How does a small antibody domain hold a surface where hydrophobic side chains lie among charged ones? Burying the first kind is usually favorable, while burying the second costs them their water. Here the binder is a nanobody, and the target is an AbrB/MazE/SpoVT family DNA-binding domain-containing protein from Priestia megaterium. Nothing here is measured: every structure and every outcome is a prediction.

The target: MKTTGIMRIVDTRGRIVIPTELRNILSIRNKDILKINTNGQQVIFKKHNFINAALEMGYRYHAIDSKGRVIIPEDIRAQLDIKSKNSVLIYVDGDFLILEKNTSKE

The starting nanobody: EVQLVESGGGQVETGGSLRLSCQASGSVDSIALMAWFRQRPGKEREFVATIFIAVDITTYGSSVKGRFTISRDNAKSTVYLQMNSLKPEDTAVYYCYAESTRGPSWGQGTQVTVSS

Backbone model:
């Protein structure tokens, strides 16, 4: 299932608020760990499943906080040219939370 | 940037114990997790244990669960790996790993050798 994109602003610390609607769809709660990577155009988040506890090389792992915020890792932000106060689109696609830079170009 | 220094490696008999330490310095407030990986002879680096700092949750690789314990001393920015019931298969270079908001950092590695 793929949701309509929701626009959010990256804060001064590189964090993004995940909308409550999307957290509910993915059953993401305070203190859950999100597994994070990029495909070169999008930031991809998935709730980390502790059943297979191994950390995977090439992924980043950060907790979501009580206000629904999660860091977009600085190296990933640099790769995708995502800066403080930029707008991003956030949506759910299957089990993934997808974030992409909101561009004004057609 | 985060710098990591491991210590505590050495040689021990089968069934013995060792405690590894990893001290972080630099941008330590940005660390999201600290972990141990190991590289056994002729093998690729593999996950051993991690502690997620913000939530104080630990996880372990299947081959060490129940024998190894990861812990931290937040005041000293130090993470430990207590290794009990050691086996020859645990012989490896053990690497400390930290993930910060700026990216991953690796220690230099410390050799652990378990003799039969």
């Amino acid at each position: 299932m793929k949701t309509t994109g929701i626009m959010r602003i990256v804060d001064t610390r590189g964090r993004i608020v995940i909308p409550t609607e999307l957290r509910n769809i993915l059953s993401i709660r305070n203190k859950d760990i999100l597994k994070i990577n990029t495909n070169g155009q999008q930031v991809i988040f998935k709730k980390h499943n502790f059943i297979n506890a191994a950390l995977e090389m090439g992924y980043r792992y950060h907790a979501i906080d009580s206000k629904g915020r999660v860091i977009i890792p600085e190296d990933i932000r640099a790769q995708l040219d995502i800066k403080s106060k930029n707008s991003v689109l956030i949506y759910v696609d299957g089990d993934f939370l997808i974030l992409e830079k909101n561009t004004s170009k057609e | 940037e985060v710098q990591l220094v491991e210590s505590g490696g050495g040689q021990v008999e089968t069934g013995g114990s060792l405690r590894l330490s990893c001290q972080a310095s630099g941008s330590v407030d940005s660390i999201a997790l600290m972990a141990w990986f190991r590289q056994r002879p002729g093998k690729e680096r593999e996950f051993v244990a991690t502690i997620f700092i913000a939530v104080d949750i630990t996880t372990y690789g299947s081959s060490v669960k129940g024998r190894f314990t990861i812990s931290r001393d937040n005041a000293k920015s130090t993470v430990y790996l207590q290794m009990n019931s050691l086996k020859p298969e645990d012989t490896a270079v053990y690497y400390c790993y930290a993930e910060s908001t700026r990216g991953p950092s690796w220690g230099q590695g410390t050799q652990v050798t378990v003799s039969s």

Numbering runs sequentially along each chain, with no antibody scheme. Edits are always in the nanobody, and target residues are identified as such. Each design is built on, and compared with, the best so far, called the parent.

Is A32S+R102Y predicted to weaken or strengthen the nanobody's grip? It strengthens it, and both edits are kept. In CDR1, serine retains alanine's contact with target H62 and adds a hydrogen bond to the backbone of target Y61. In CDR3, tyrosine lies against target E74, which arginine only grazed. Either edit could be responsible.

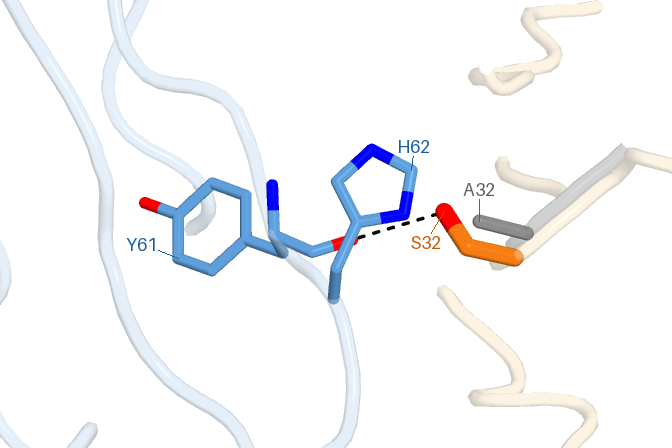
A32S beside target Y61 and H62, with the old side chain gray, the new one orange and target residues blue. Each close-up shows one of several predicted models, with close polar atoms joined by dashes; a bond that most other predictions lack is treated as absent in the text.

Does I57K+T101F compromise predicted binding? No, it is a large improvement, and this design becomes the parent. CDR2 position 57 rests on target F50 before and after. In CDR3, F101 keeps threonine's contact with target I71 and its backbone hydrogen bond to target E74, and also reaches target R13. A ring against arginine is a plausible source of the gain, though the edits are not separated.

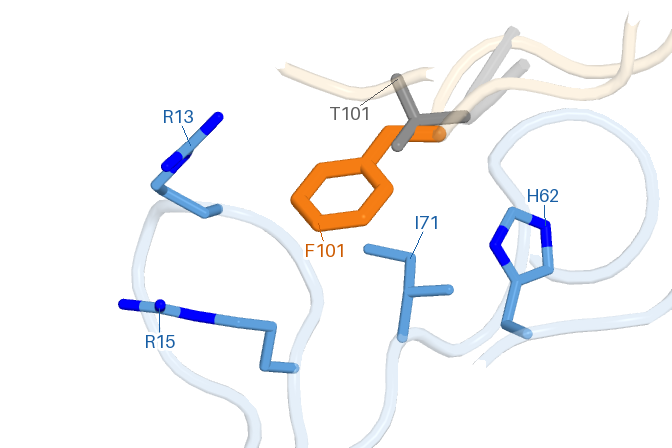
T101F with target R13, R15, H62 and I71.

Would T59F+E99I be expected to bind more weakly than the parent, or more strongly? More weakly, so the parent stays. CDR2's F59 reaches target F50 but gives up threonine's hydrogen bond to the backbone of target A53, and nanobody K57 loses touch with that same F50. CDR3's I99 contacts target R60 and Y61 but cannot make glutamate's bond to the latter's backbone. The added packing apparently fails to repay these losses.

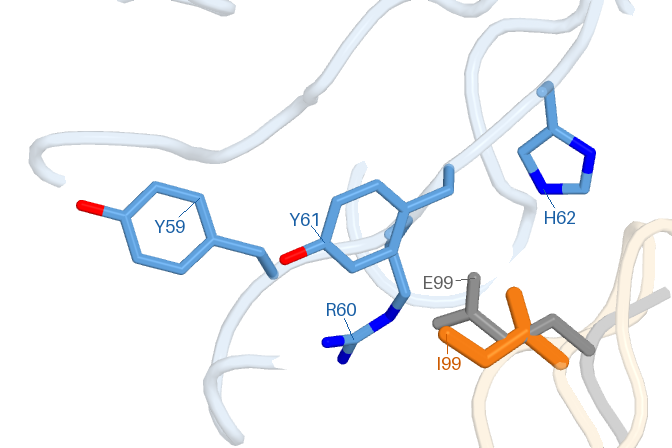
E99I with target Y59, R60, Y61 and H62.

Does E99N weaken modelled binding? No, it strengthens it, and N99 is carried forward. Like glutamate, asparagine sits against target R60 and hydrogen-bonds to the backbone of target Y61. Nanobody Y102 also gains a backbone hydrogen bond with target D75. Perhaps the shorter, neutral side chain lets CDR3 settle closer.

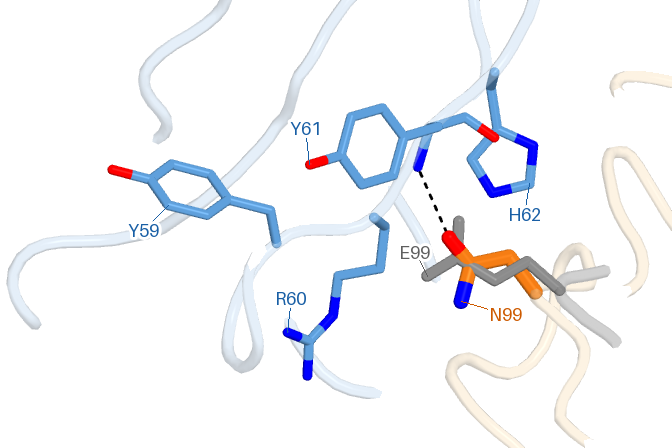
E99N with target Y59, R60, Y61 and H62.

Suppose Y97I+G103D is swapped in. Is that an upgrade for predicted binding? No, it is a large downgrade, with no reliable bound structure. In the parent's CDR3, Y97 leans on target L55 and G103 just brushes target D75. Losing the ring could hurt, as could placing one aspartate near another.

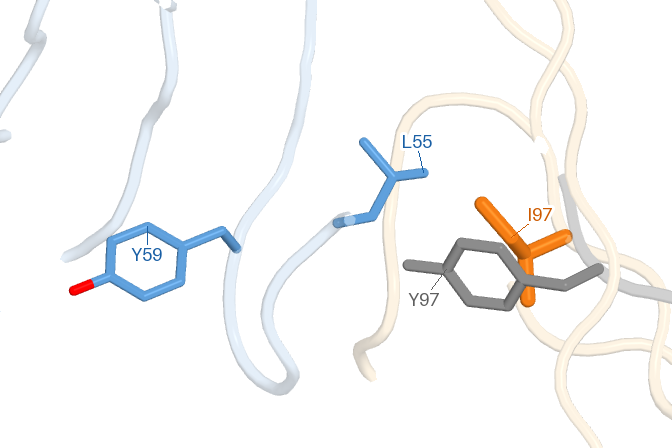
Y97I with target L55 and Y59.

Does F52G damage the modelled interface? Yes, badly, and no convincing complex emerges. In CDR2, F52 nestles among target I33, H48, F50, L55 and Y61, a largely hydrophobic and aromatic cluster. Glycine has no side chain to fill that space, and this lone edit suggests that the ring is an anchor.

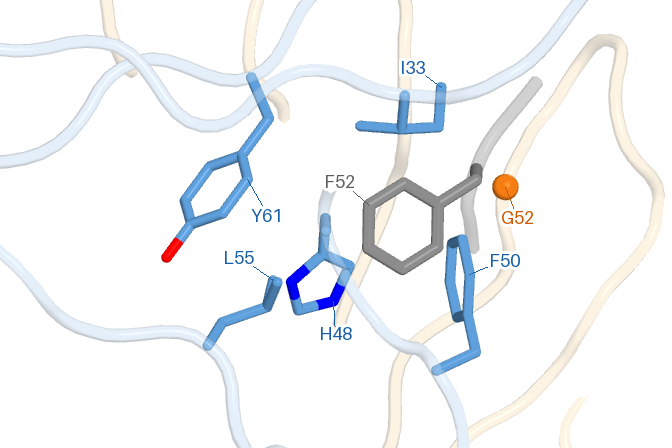
F52G with target I33, H48, F50, L55 and Y61.

Should K57V loosen or tighten the predicted grip? Neither: it is essentially unchanged, and K57 stays. Valine rests on target F50 just as lysine does. The charge therefore seems dispensable, which points toward F101 as the main source of the earlier large gain.

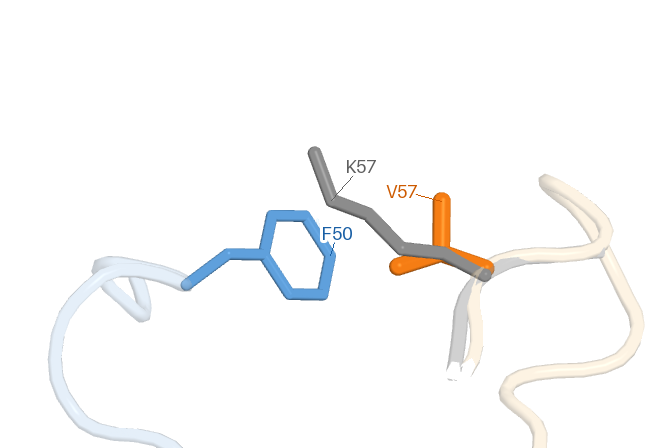
K57V beside target F50.

Is S32A+I53A expected to compromise binding? Yes, and it is dropped. Alanine at 32 still touches target H62 but loses the hydrogen bond to target Y61, while CDR2 position 53 has no stable contact either way. Nanobody F37 and F52 also slip off target L55. This fits a useful serine hydroxyl, although I53 could matter by shaping its loop.

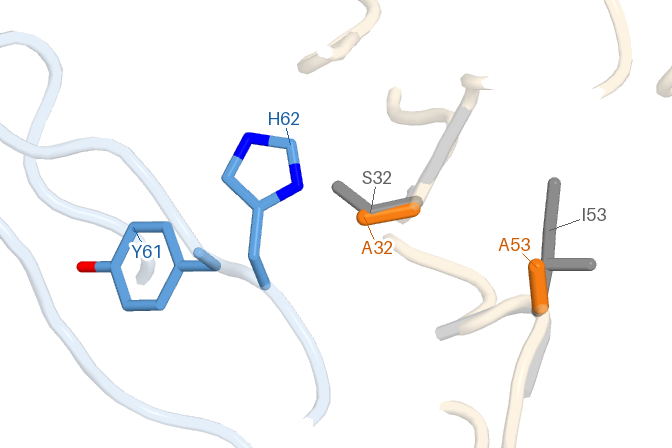
S32A+I53A with target Y61 and H62.

Would L33Y+F52V bind more weakly or more strongly in the model? Far more weakly, with no trustworthy placement on the target. CDR1's L33 and CDR2's F52 both touch target L55 and Y61 in the parent. Tyrosine may crowd that shared patch while valine underfills it, so enlarging one residue does not appear to compensate for shrinking the other.

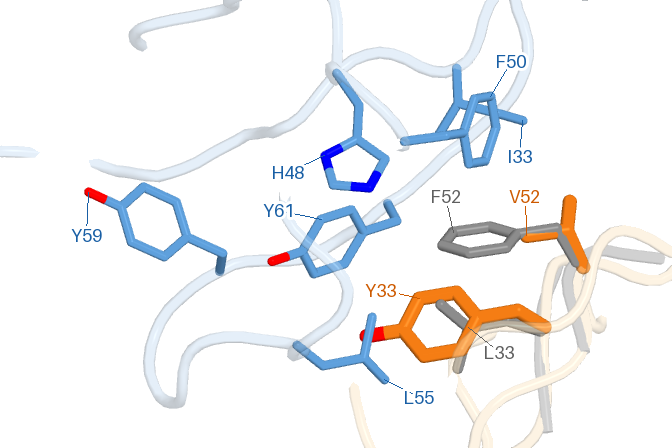
L33Y+F52V laid onto the parent's pose, with target I33, H48, F50, L55, Y59 and Y61.

Does T50Q+V55T weaken predicted binding? Yes, severely, leaving the bound arrangement uncertain. In the parent's CDR2, T50 meets target L55 and V55 meets target K31. Glutamine may be too long and polar beside leucine, and threonine trades one of valine's methyl groups for a hydroxyl. The blame cannot be divided.

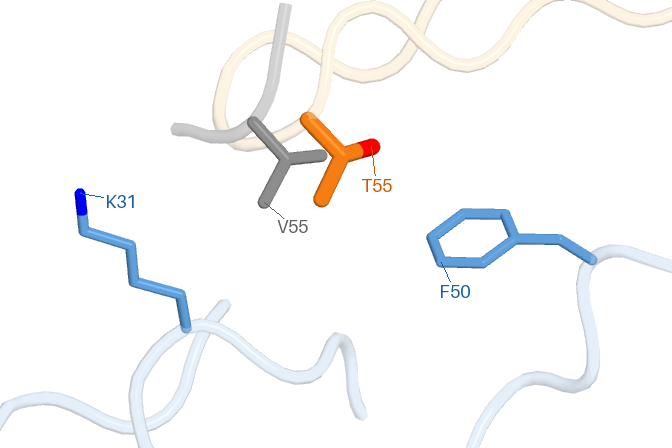
V55T with target K31 and F50.

Suppose the edit is Y102H. Is an upgrade predicted? No, it is more of a wash, and Y102 remains. Histidine hydrogen-bonds to target E74 where tyrosine lay against it, and the backbone bond with target D75 survives. The two rings seem to serve about equally well.

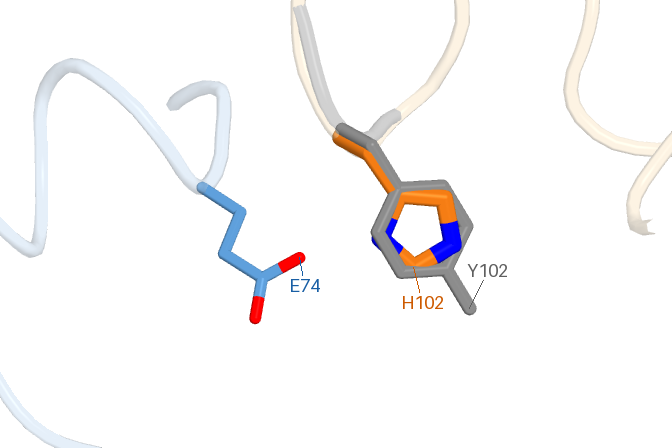
Y102H beside target E74.

Is F52M+N99D likely to harm the interface? Yes, predicted binding suffers greatly. Methionine keeps target I33, H48 and F50 but loses target L55 and Y61, and nanobody T59 loses its bond to target A53. Aspartate keeps asparagine's contacts and adds a salt bridge with target R60. That bridge does not rescue the design, and the missing ring is a likely culprit, though aspartate may share the blame.

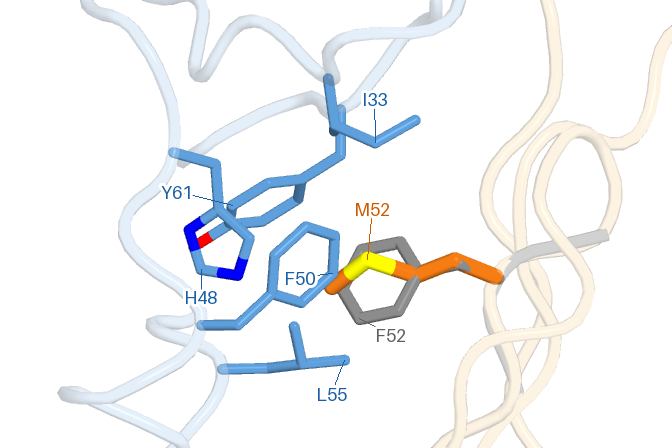
F52M with target I33, H48, F50, L55 and Y61.

Does Y97R weaken or strengthen the computed grip? It weakens it sharply. Arginine gives up tyrosine's contact with target L55, instead touching target M57 and hydrogen-bonding to the backbones of target M57 and Y59. Meanwhile nanobody F37 loses target L55, and N99 loses both target R60 and Y61. The new bonds seem to come at the cost of the surrounding fit.

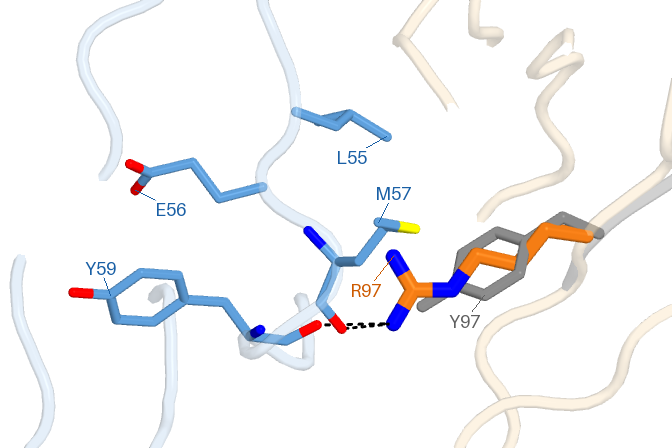
Y97R with target L55, E56, M57 and Y59.

Does F52P+A54R compromise binding in the prediction? Yes, heavily, and no dependable complex forms. Proline removes the aromatic ring from the target's hydrophobic cluster and constrains the CDR2 backbone. Nanobody A54 only skims target K31 and A63, so arginine there could add bulk and a positive charge near a lysine.

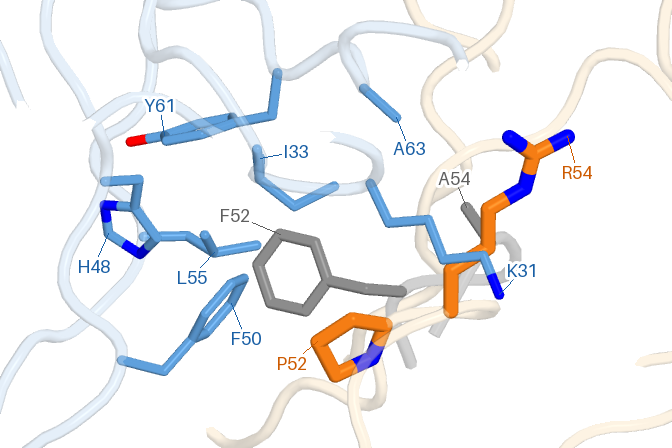
F52P+A54R with target K31, I33, H48, F50, L55, Y61 and A63.

Should V55L+P104Q bind more weakly than the parent, or more strongly? Probably neither: the predictions are roughly equal, and the parent stands. Leucine extends valine's contact with target K31 to target I33 and F50, while CDR3 position 104 touches target R60 before and after. Either the extra packing adds little or losing proline offsets it.

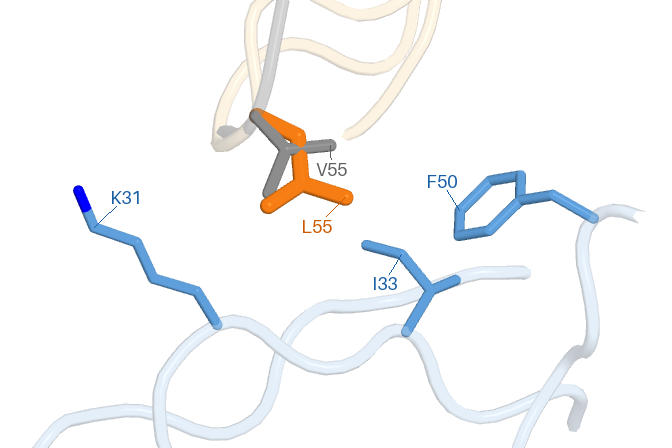
V55L with target K31, I33 and F50.

Is S30T+V55I predicted to weaken binding? No, it strengthens it, and both edits are kept. Isoleucine reaches target K31, I33 and F50, as leucine did. CDR1's T30 grazes target R13 as well as target H62, which serine already brushed, and nanobody E1 no longer sits close to the like-charged target E74. Isoleucine's branching may fit better, but the contacts do not settle which edit helps.

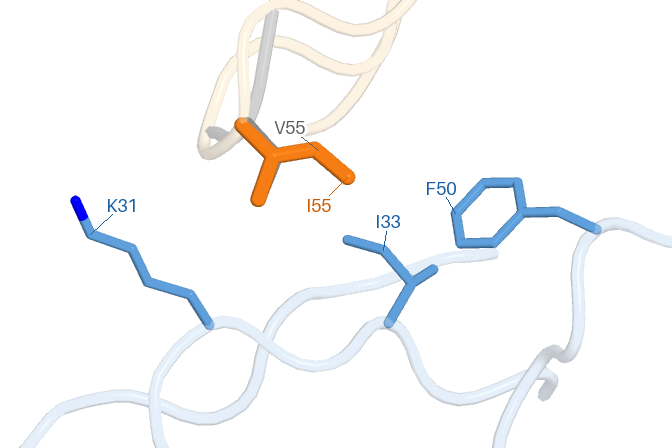
V55I with target K31, I33 and F50.

Suppose Y97F+N99W goes in. Is that a predicted upgrade? No, it is a steep downgrade, without a credible bound structure. Phenylalanine keeps a ring at the position that meets target L55, losing only a hydroxyl. Tryptophan puts a bulky side chain where asparagine bonds to the backbone of target Y61. That looks the more disruptive edit, but neither is tested alone.

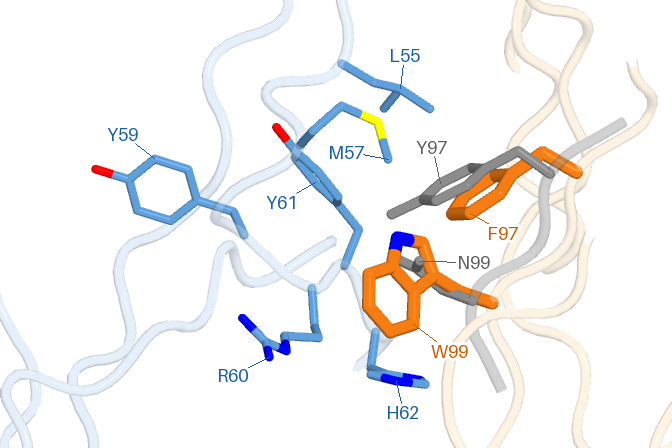
Y97F+N99W with target L55, M57, Y59, R60, Y61 and H62.

Would L33F+Y102M damage the predicted interface? Yes, greatly, and the nanobody finds no well-defined position. Phenylalanine may overfill leucine's place against target L55 and Y61, as suspected for tyrosine. Methionine removes the ring beside target E74, so it too may contribute.

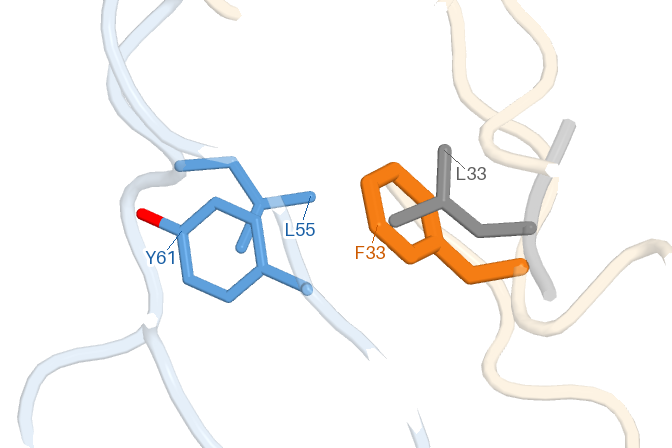
L33F with target L55 and Y61.

The best design overall carries S30T+A32S+V55I+I57K+E99N+T101F+R102Y. It is predicted to bind far better than the starting nanobody, and its interface is modelled with confidence.

Its sequence: EVQLVESGGGQVETGGSLRLSCQASGSVDTISLMAWFRQRPGKEREFVATIFIAIDKTTYGSSVKGRFTISRDNAKSTVYLQMNSLKPEDTAVYYCYANSFYGPSWGQGTQVTVSS

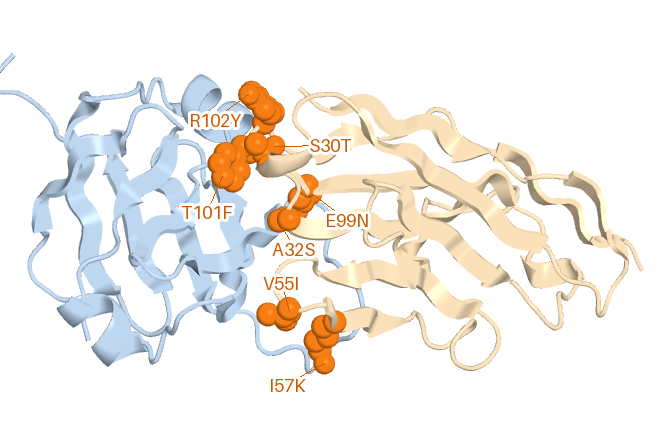
The final complex, with the target pale blue, the nanobody pale orange and side chains that differ from the start as orange spheres.

What does this target want from a binder? The predictions favor a close hydrophobic fit around target I33, F50, L55 and Y61. Nanobody F52 is central, with L33, T50, Y97 and framework F37 and F47 also surrounding target L55, I55 at the cluster's edge, and framework W106 on target M57. They also favor small, neutral polar side chains that bond to the target's backbone: S32 and N99 to target Y61, and T59 to target A53.

Farther along CDR3, the predictions favor F101 against target R13, R15 and I71, and tyrosine or histidine at 102, with the loop's backbone bonded to target E74 and D75. Nanobody position 57 accepts lysine or valine. They argue against replacing F52 or putting arginine at 97 and, less firmly because those edits come in pairs, against large rings at 33 or bulky hydrophobic residues at 59 and 99. A new hydrogen bond or salt bridge is not expected to pay when the surrounding packing is lost.